# Nanobody substitutions against a VapC family toxin

The nanobody covered a largely helical surface near the N-terminus of a type II toxin-antitoxin system VapC family toxin from an Ignavibacteria bacterium. Charged side chains lay there beside prolines and aromatic rings.

Target sequence: MQNILLDTHALLWFDQEPERFSPRVKKALCRKSATIFVSPVSLYELQRKLEIGKLPQAARLLENIDRRMVDYDFRFLPITARHAIVAARLDWDHRDPFDRLLVAQATEENCTIVSADQRFSQAGIHVMW

Starting nanobody: EVQLVESGGGTVQPGGSLRLSCEVSGTDVDIDAAGWDRQAPGKQRELVATIESNGSIDYADSVKGRFAISRDKDKNTVYLEMNNLKPEDTAVYYCDVIYISDPPNPLEISWGQGTQVTVSS

Structure prediction before any mutation:
């Protein structure tokens, strides 16, 4: 059984541009044995960008998020106190707090991250694209 | 309903060749990508080859230079030419197609039932 955590852009691309994923990633996301997680961090990041006039295409996803999670059979991966502490301690020179929380969640929950950003692999977790 | 029928499997000696075919039927579905996976006894299923609608092709390292994937859009058929076959290529080979669909789920995949390829002396 495989745990997969979508990064913020991967969630948006699945909803609106799924053709952007490689066939390998598409197959992984469609396996019945996979559990696909979305972090509340990604929702915060999307909503924030929408509020400041960036990523207007995120509006429909955010407006329908509960329905989309059900339709896609995606699950939220809660952020815990341990995730927050781990994120702050990461031996990783990437400073983005959203990305650090995703890495912390992926590390603690044994997830592979789906992301086009290969910097995640520098943090010691599995990344696919 | 999309249906996939594999054919072309069989038994061959090392160094031999086989051509697998996967006929796709059922609806007028625009295929985003097609491919072949294989599963050897006691092993996990592994990707062998993919071909995307834009013509991009990718192969597993273990088959590069020996296998060739192609697609005939007029016949809705995906092919895998397997040359210089080795005993380690022995597996059940599964065809798959990936397509983009309307909500509720934008990404779907269909699998065939598999065809046996056996390479033995």

Nothing here was made or assayed, so every structure and binding effect is a prediction. Positions were numbered sequentially along each chain, without an antibody numbering scheme.

At the start, the binder's D32 formed a salt bridge with target K26, and its D37 and D96 did so with target K27. CDR2 rested on target P23, while CDR3 stretched across target F14, C30 and Y72. Each variant was built on and compared with the current lead, initially this design.

## T to L at position 50, P to I at position 106

The binder's T50, in CDR2, lay against target P23, and its P106, in CDR3, against target F14 and Y72. Replacing both gave a large predicted loss, with no reliable binding arrangement. Leucine may have crowded P23, or the loop may have needed proline's rigidity.

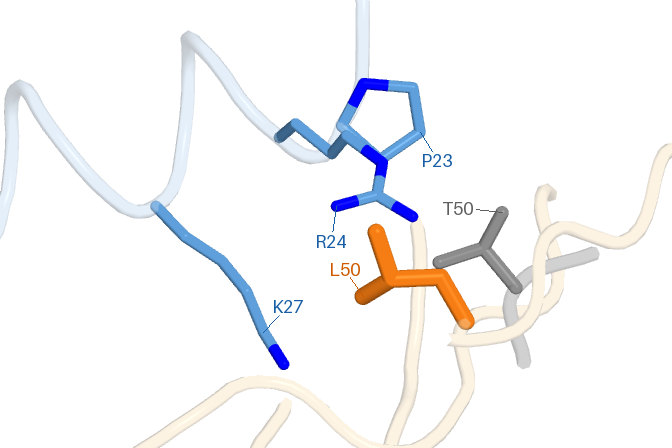
T to L at position 50 near target P23, R24 and K27, with the old side chain gray, the new one orange and target residues blue. Each close-up shows one of several predicted models, with close polar atoms joined by dashes; the text goes by what most predictions agree on, which may be fewer bonds.

## L to M at position 107, I to E at position 109

In CDR3, L107 touched target F14, K26 and C30, and I109 touched target K27 and C30. The variant was far less likely to bind, by the model, and could not be placed with confidence. Methionine kept the nonpolar character, so putting a charge against C30 seemed the likelier problem.

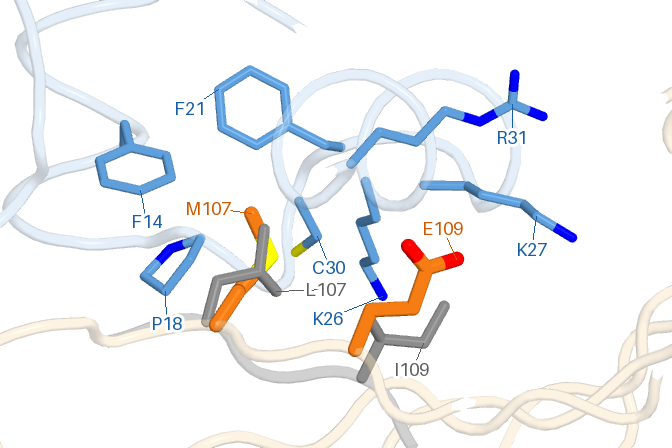
L to M at position 107 and I to E at position 109, near target F14, K26, K27 and C30.

## E to H at position 52, I to R at position 109

CDR2's E52 rested on target P23, and I109 on target K27 and C30. These substitutions were predicted to be very damaging, leaving the complex uncertain. Removing an acid and adding a base plausibly suited the lysine-bearing target helix poorly.

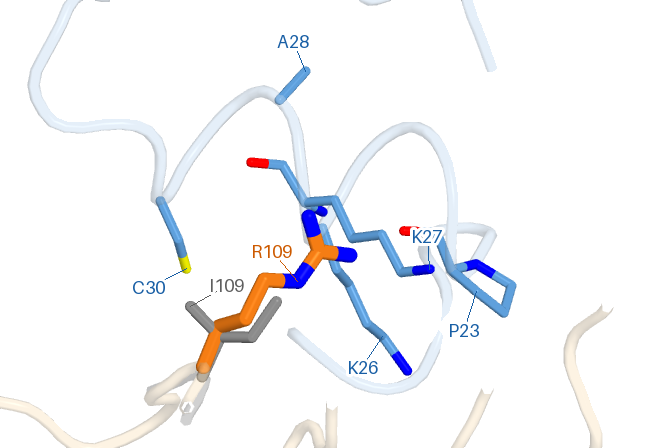
I to R at position 109, overlaid on the earlier design's pose, near target K26, K27 and C30.

## I to V at position 100, P to L at position 106

The binder's I100, in CDR3, contacted target P18 and E19, while P106 met the target's aromatic pair, F14 and Y72. A large predicted loss followed, and no dependable pose emerged. Valine removed only one carbon, whereas losing proline could have reshaped the loop.

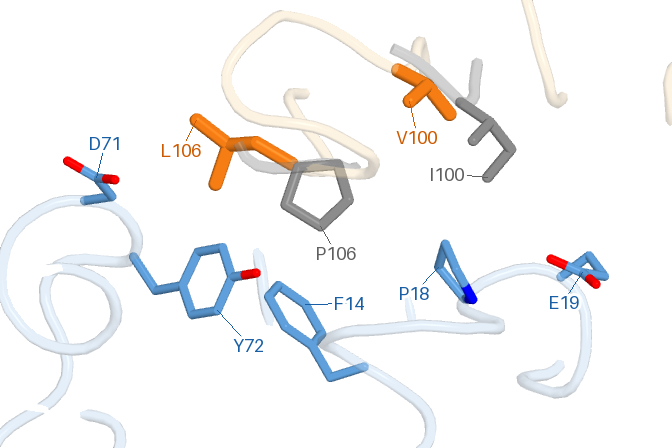
I to V at position 100 and P to L at position 106, near target F14, P18, E19 and Y72.

## D to E at position 58, P to F at position 104

D58 in CDR2 only grazed target R24, and P104 in CDR3 sat against target D71. By the model, binding became much less likely, with no trustworthy contacts to inspect. The acid swap was mild, but phenylalanine added bulk and may have loosened a turn held by proline.

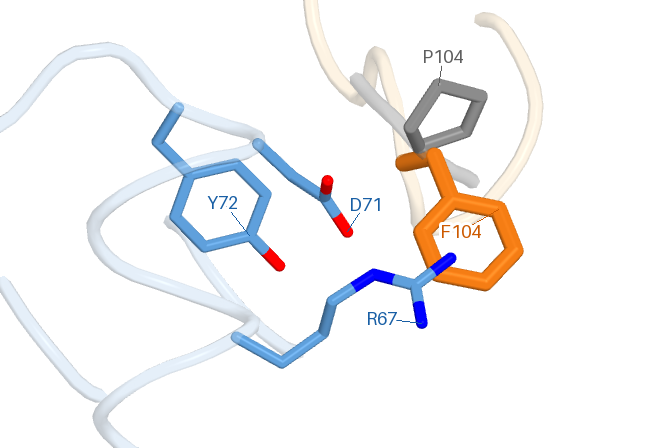
P to F at position 104, near target R67, D71 and Y72.

## E to I at position 52, N to M at position 105

The binder's E52 touched target P23, and CDR3's N105 brushed target F14, D71 and Y72. The pair was predicted to be damaging, and its placement was unclear. Both substitutions removed polar groups, though the contacts did not explain the loss.

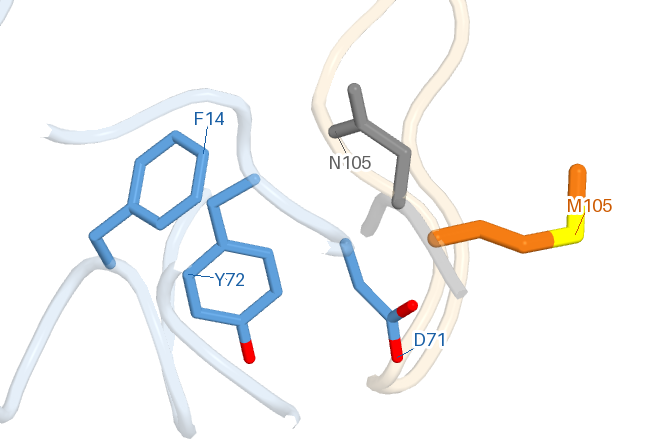
N to M at position 105, near target F14, D71 and Y72.

## I to F at position 98, P to R at position 106

CDR3's I98 nestled among target P23, K26 and K27, and P106 lay on target F14 and Y72. This variant was much less likely to bind, by the model, which found no convincing fit. A phenyl ring may have been too large at 98, and arginine was unlikely to mimic proline's compact packing.

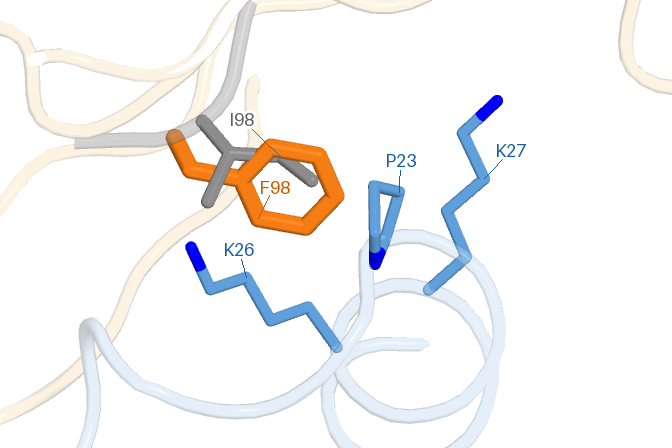
I to F at position 98, near target P23, K26 and K27.

## D to W at position 96, L to A at position 107

CDR3's D96 formed a salt bridge with target K27, while L107 covered target F14, K26 and C30. The predicted loss was large, and the pose was unresolved. Tryptophan could not supply the charge, and alanine was probably too short to fill leucine's place.

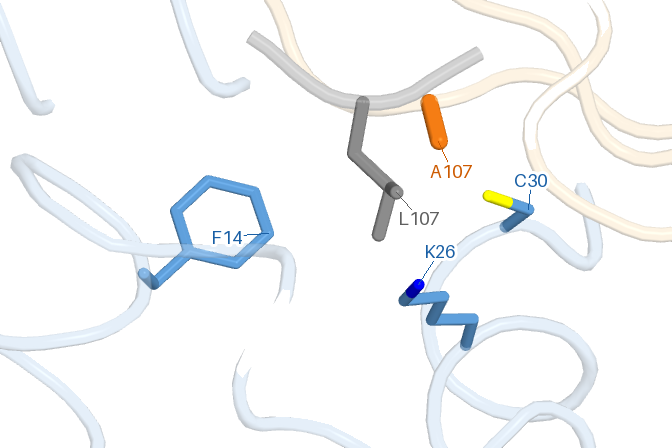
L to A at position 107, near target F14, K26 and C30.

## T to I at position 50, L to S at position 107

The binder's T50 met target P23, and L107 met target F14, K26 and C30. Changing them was predicted to be severely damaging, with no credible complex. Small, polar serine probably left the nonpolar patch uncovered, although isoleucine may also have contributed.

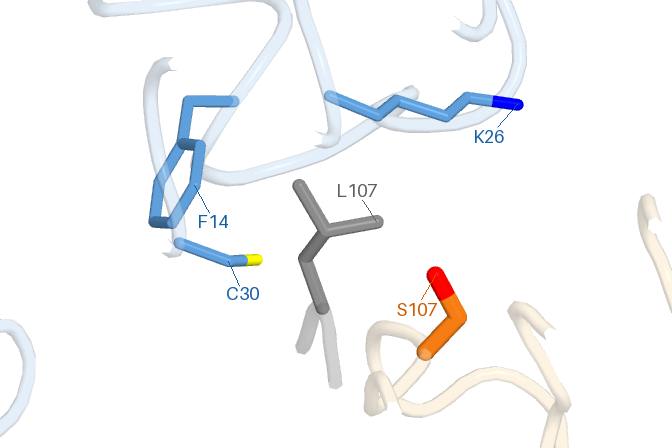
L to S at position 107, overlaid on the earlier design's pose, near target F14, K26 and C30.

## A to Q at position 33, E to Q at position 108

A33 in CDR1 only just reached target P23, and E108 in CDR3 skimmed target C30. The result was a predicted gain, and the variant became the current lead with both glutamines.

Q33 packed against target P23 and hydrogen-bonded to its backbone, while Q108 stayed peripheral. The binder's P103 gained contact with target R68, and its I98 lost contact with P23. Glutamine's reach and amide group at 33 offered the likeliest explanation, although neither substitution was tried alone.

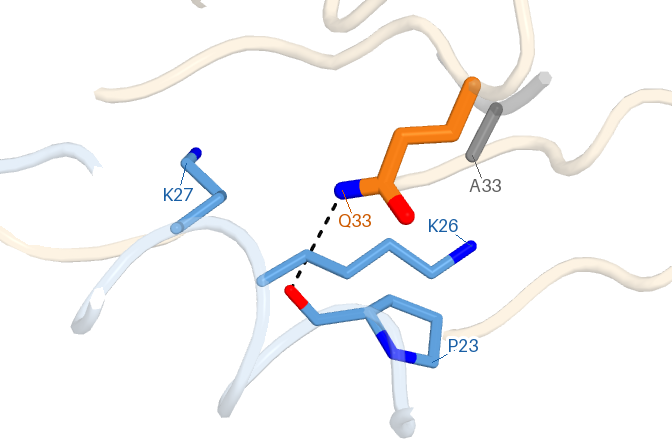
A to Q at position 33, near target P23, K26 and K27.

## D to W at position 96, P to R at position 104

In the current lead, D96 still paired with target K27, and P104 touched target D71. Binding was far less likely, by the model, and the nanobody had no clear position. Any attraction between arginine and D71 apparently failed to offset the loss of both the salt bridge and the proline.

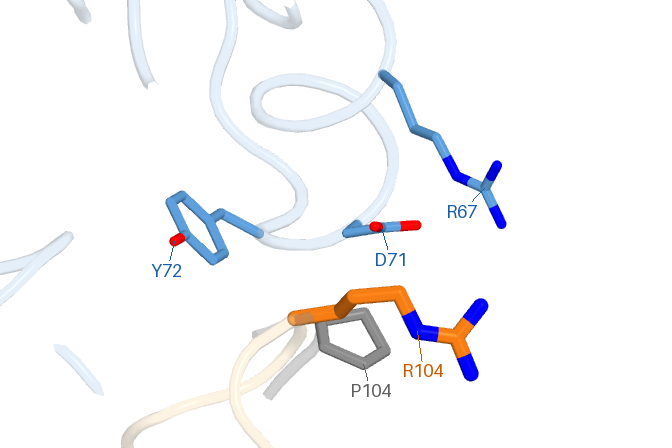
P to R at position 104, near target R67, D71 and Y72.

## T to S at position 50, I to L at position 109

The binder's T50 rested on target P23, and I109 on target C30. These conservative substitutions brought a predicted loss and an uncertain pose. Each removed a branch next to the backbone, which may have mattered for packing or strand shape.

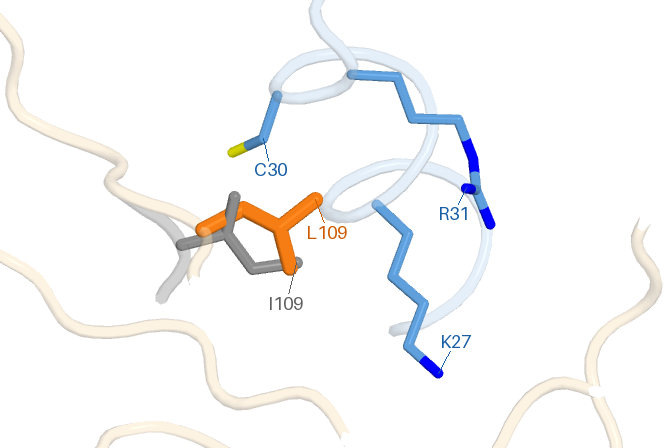
I to L at position 109, near target K27, C30 and R31.

## L to I at position 107, I to L at position 109

The binder's L107 now contacted target F14, P18, K26, L29 and C30, with I109 also on C30. The exchange was predicted to be highly damaging, and no interface could be assigned reliably. Size and hydrophobicity were unchanged, suggesting that side-chain shape mattered here.

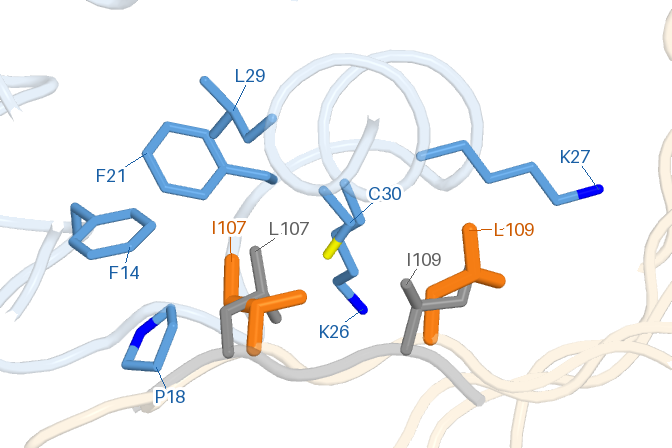
L to I at position 107 and I to L at position 109, near target F14, K26, L29 and C30.

## I to V at position 100, P to F at position 104, P to L at position 106

The binder's I100 touched target P18 and E19, its P104 touched D71, and its P106 touched F14 and Y72. Together the substitutions gave a large predicted loss, without a well-defined complex. Removing two prolines may have cost CDR3 its shape.

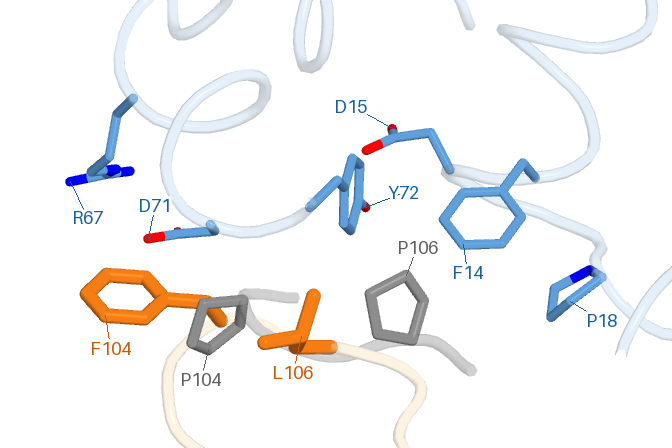
P to F at position 104 and P to L at position 106, near target F14, D71 and Y72.

## D to L at position 32, L to M at position 107

CDR1's D32 held a salt bridge with target K26, and L107 occupied the patch of target F14, P18, K26, L29 and C30. This variant was more likely to bind, by the model, and both substitutions passed into the current lead.

L32 packed against target P18, E19 and K26, and M107 kept leucine's contacts. Target K26 found new partners, forming a salt bridge with the binder's E52 and both packing against and hydrogen-bonding to its Q33. The binder's I100 lost target E19, and its P103 lost target R68.

The gain plausibly came from added nonpolar contact while K26 remained paired. Methionine's acceptance here also pointed to the glutamate at 109 as the cause of the earlier loss, though the background differed.

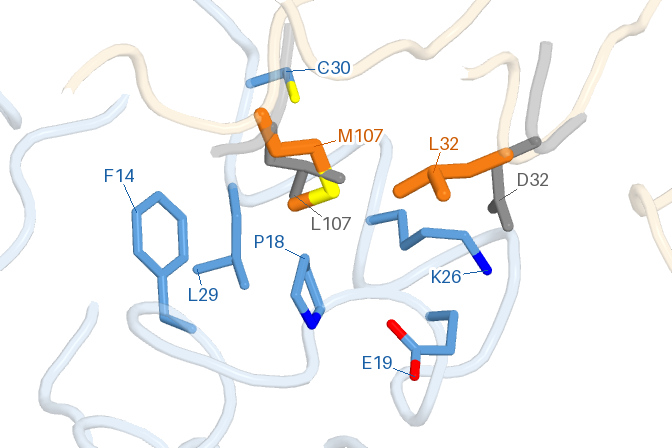
D to L at position 32 and L to M at position 107, near target F14, P18, E19, K26 and C30.

## L to K at position 32, P to H at position 106

The binder's L32 lay against target P18, E19 and K26, and P106 against target F14 and Y72. Replacing them was predicted to be damaging.

K32 formed a salt bridge with target E19 but no longer packed on P18 or K26, and Q33 also stopped packing on K26. H106 kept target Y72 and hydrogen-bonded to the backbone of target D71, but lost F14. The new polar bonds apparently did not repay the lost packing.

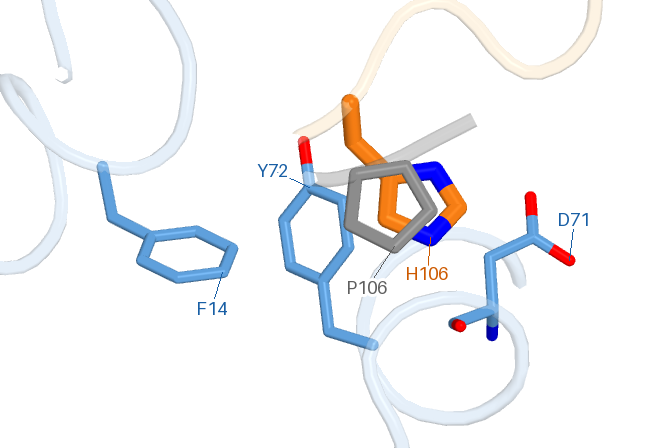
P to H at position 106, near target F14, D71 and Y72.

## D to R at position 30, D to E at position 58, I to V at position 100

Neither D30, in CDR1, nor D58 had steady contact with the target, while I100 touched target P18. The combination was predicted to be advantageous and became the current lead.

The binder's R30 formed a salt bridge with target E19, while E58 and V100 only grazed target P23 and P18, respectively. The binder's L32 lost target E19, its framework L47 lost R24, and its M107 lost P18.

Arginine probably helped by reaching E19 from a previously unused position, though its effect was not isolated. E58 and V100 were at least tolerated in this setting, suggesting that their earlier losses stemmed from the accompanying proline substitutions.

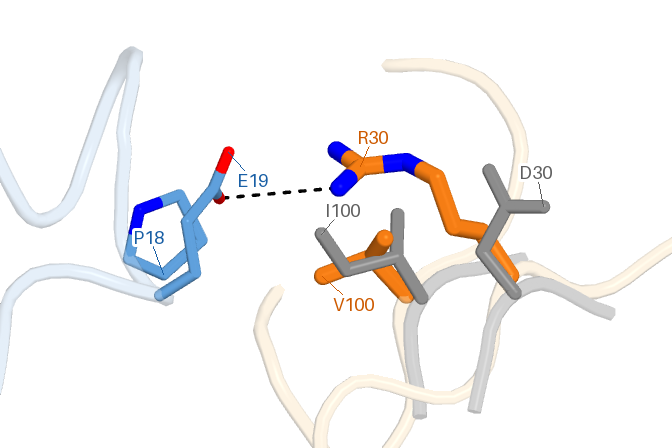
D to R at position 30 and I to V at position 100, near target P18 and E19.

## The resulting design

Best design overall: EVQLVESGGGTVQPGGSLRLSCEVSGTDVRILQAGWDRQAPGKQRELVATIESNGSIEYADSVKGRFAISRDKDKNTVYLEMNNLKPEDTAVYYCDVIYVSDPPNPMQISWGQGTQVTVSS

It carried R30, L32, Q33, E58, V100, M107 and Q108. It was far more likely to bind than the starting nanobody, by the model, although its predicted interface was only moderately confident.

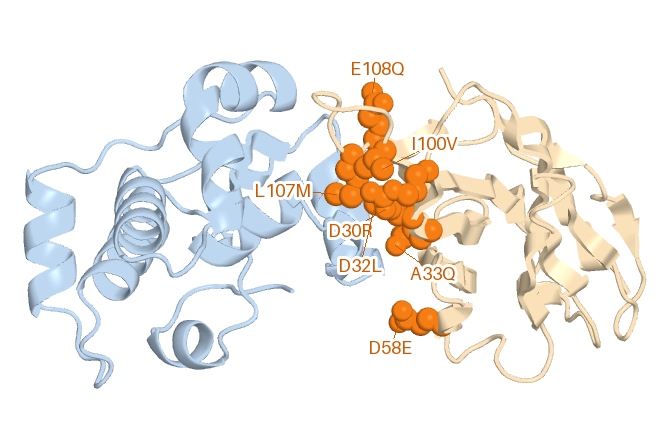
The whole final complex, with the target pale blue, the binder pale orange and side chains that differ from the start as orange spheres.

## What this target wants from a binder

The predictions favored complementary charges around a closely fitted nonpolar patch. The binder's acidic D37 and D96 paired with target K27, its E52 with target K26, and its basic R30 with target E19. Glutamine at binder position 33 supplied hydrogen bonds to target K26 and the backbone of P23.

For packing, they favored leucine at 32 against target P18 and K26, threonine at 50 against target P23, and isoleucine at 98 against both target lysines. Position 107 suited methionine or leucine over target F14, L29 and C30, with isoleucine at 109 also on C30. Prolines at 104 and 106 met target D71 and the F14 and Y72 rings, respectively.

The predictions argued against replacing those prolines, removing the acids at 52 or 96, adding an aromatic ring at 98, or putting alanine, serine or isoleucine at 107. Charge at 109 and lysine at 32 were also disfavored, and even close substitutes at 50 and 109 accompanied losses. Because substitutions always came in groups, each of these preferences remained an inference.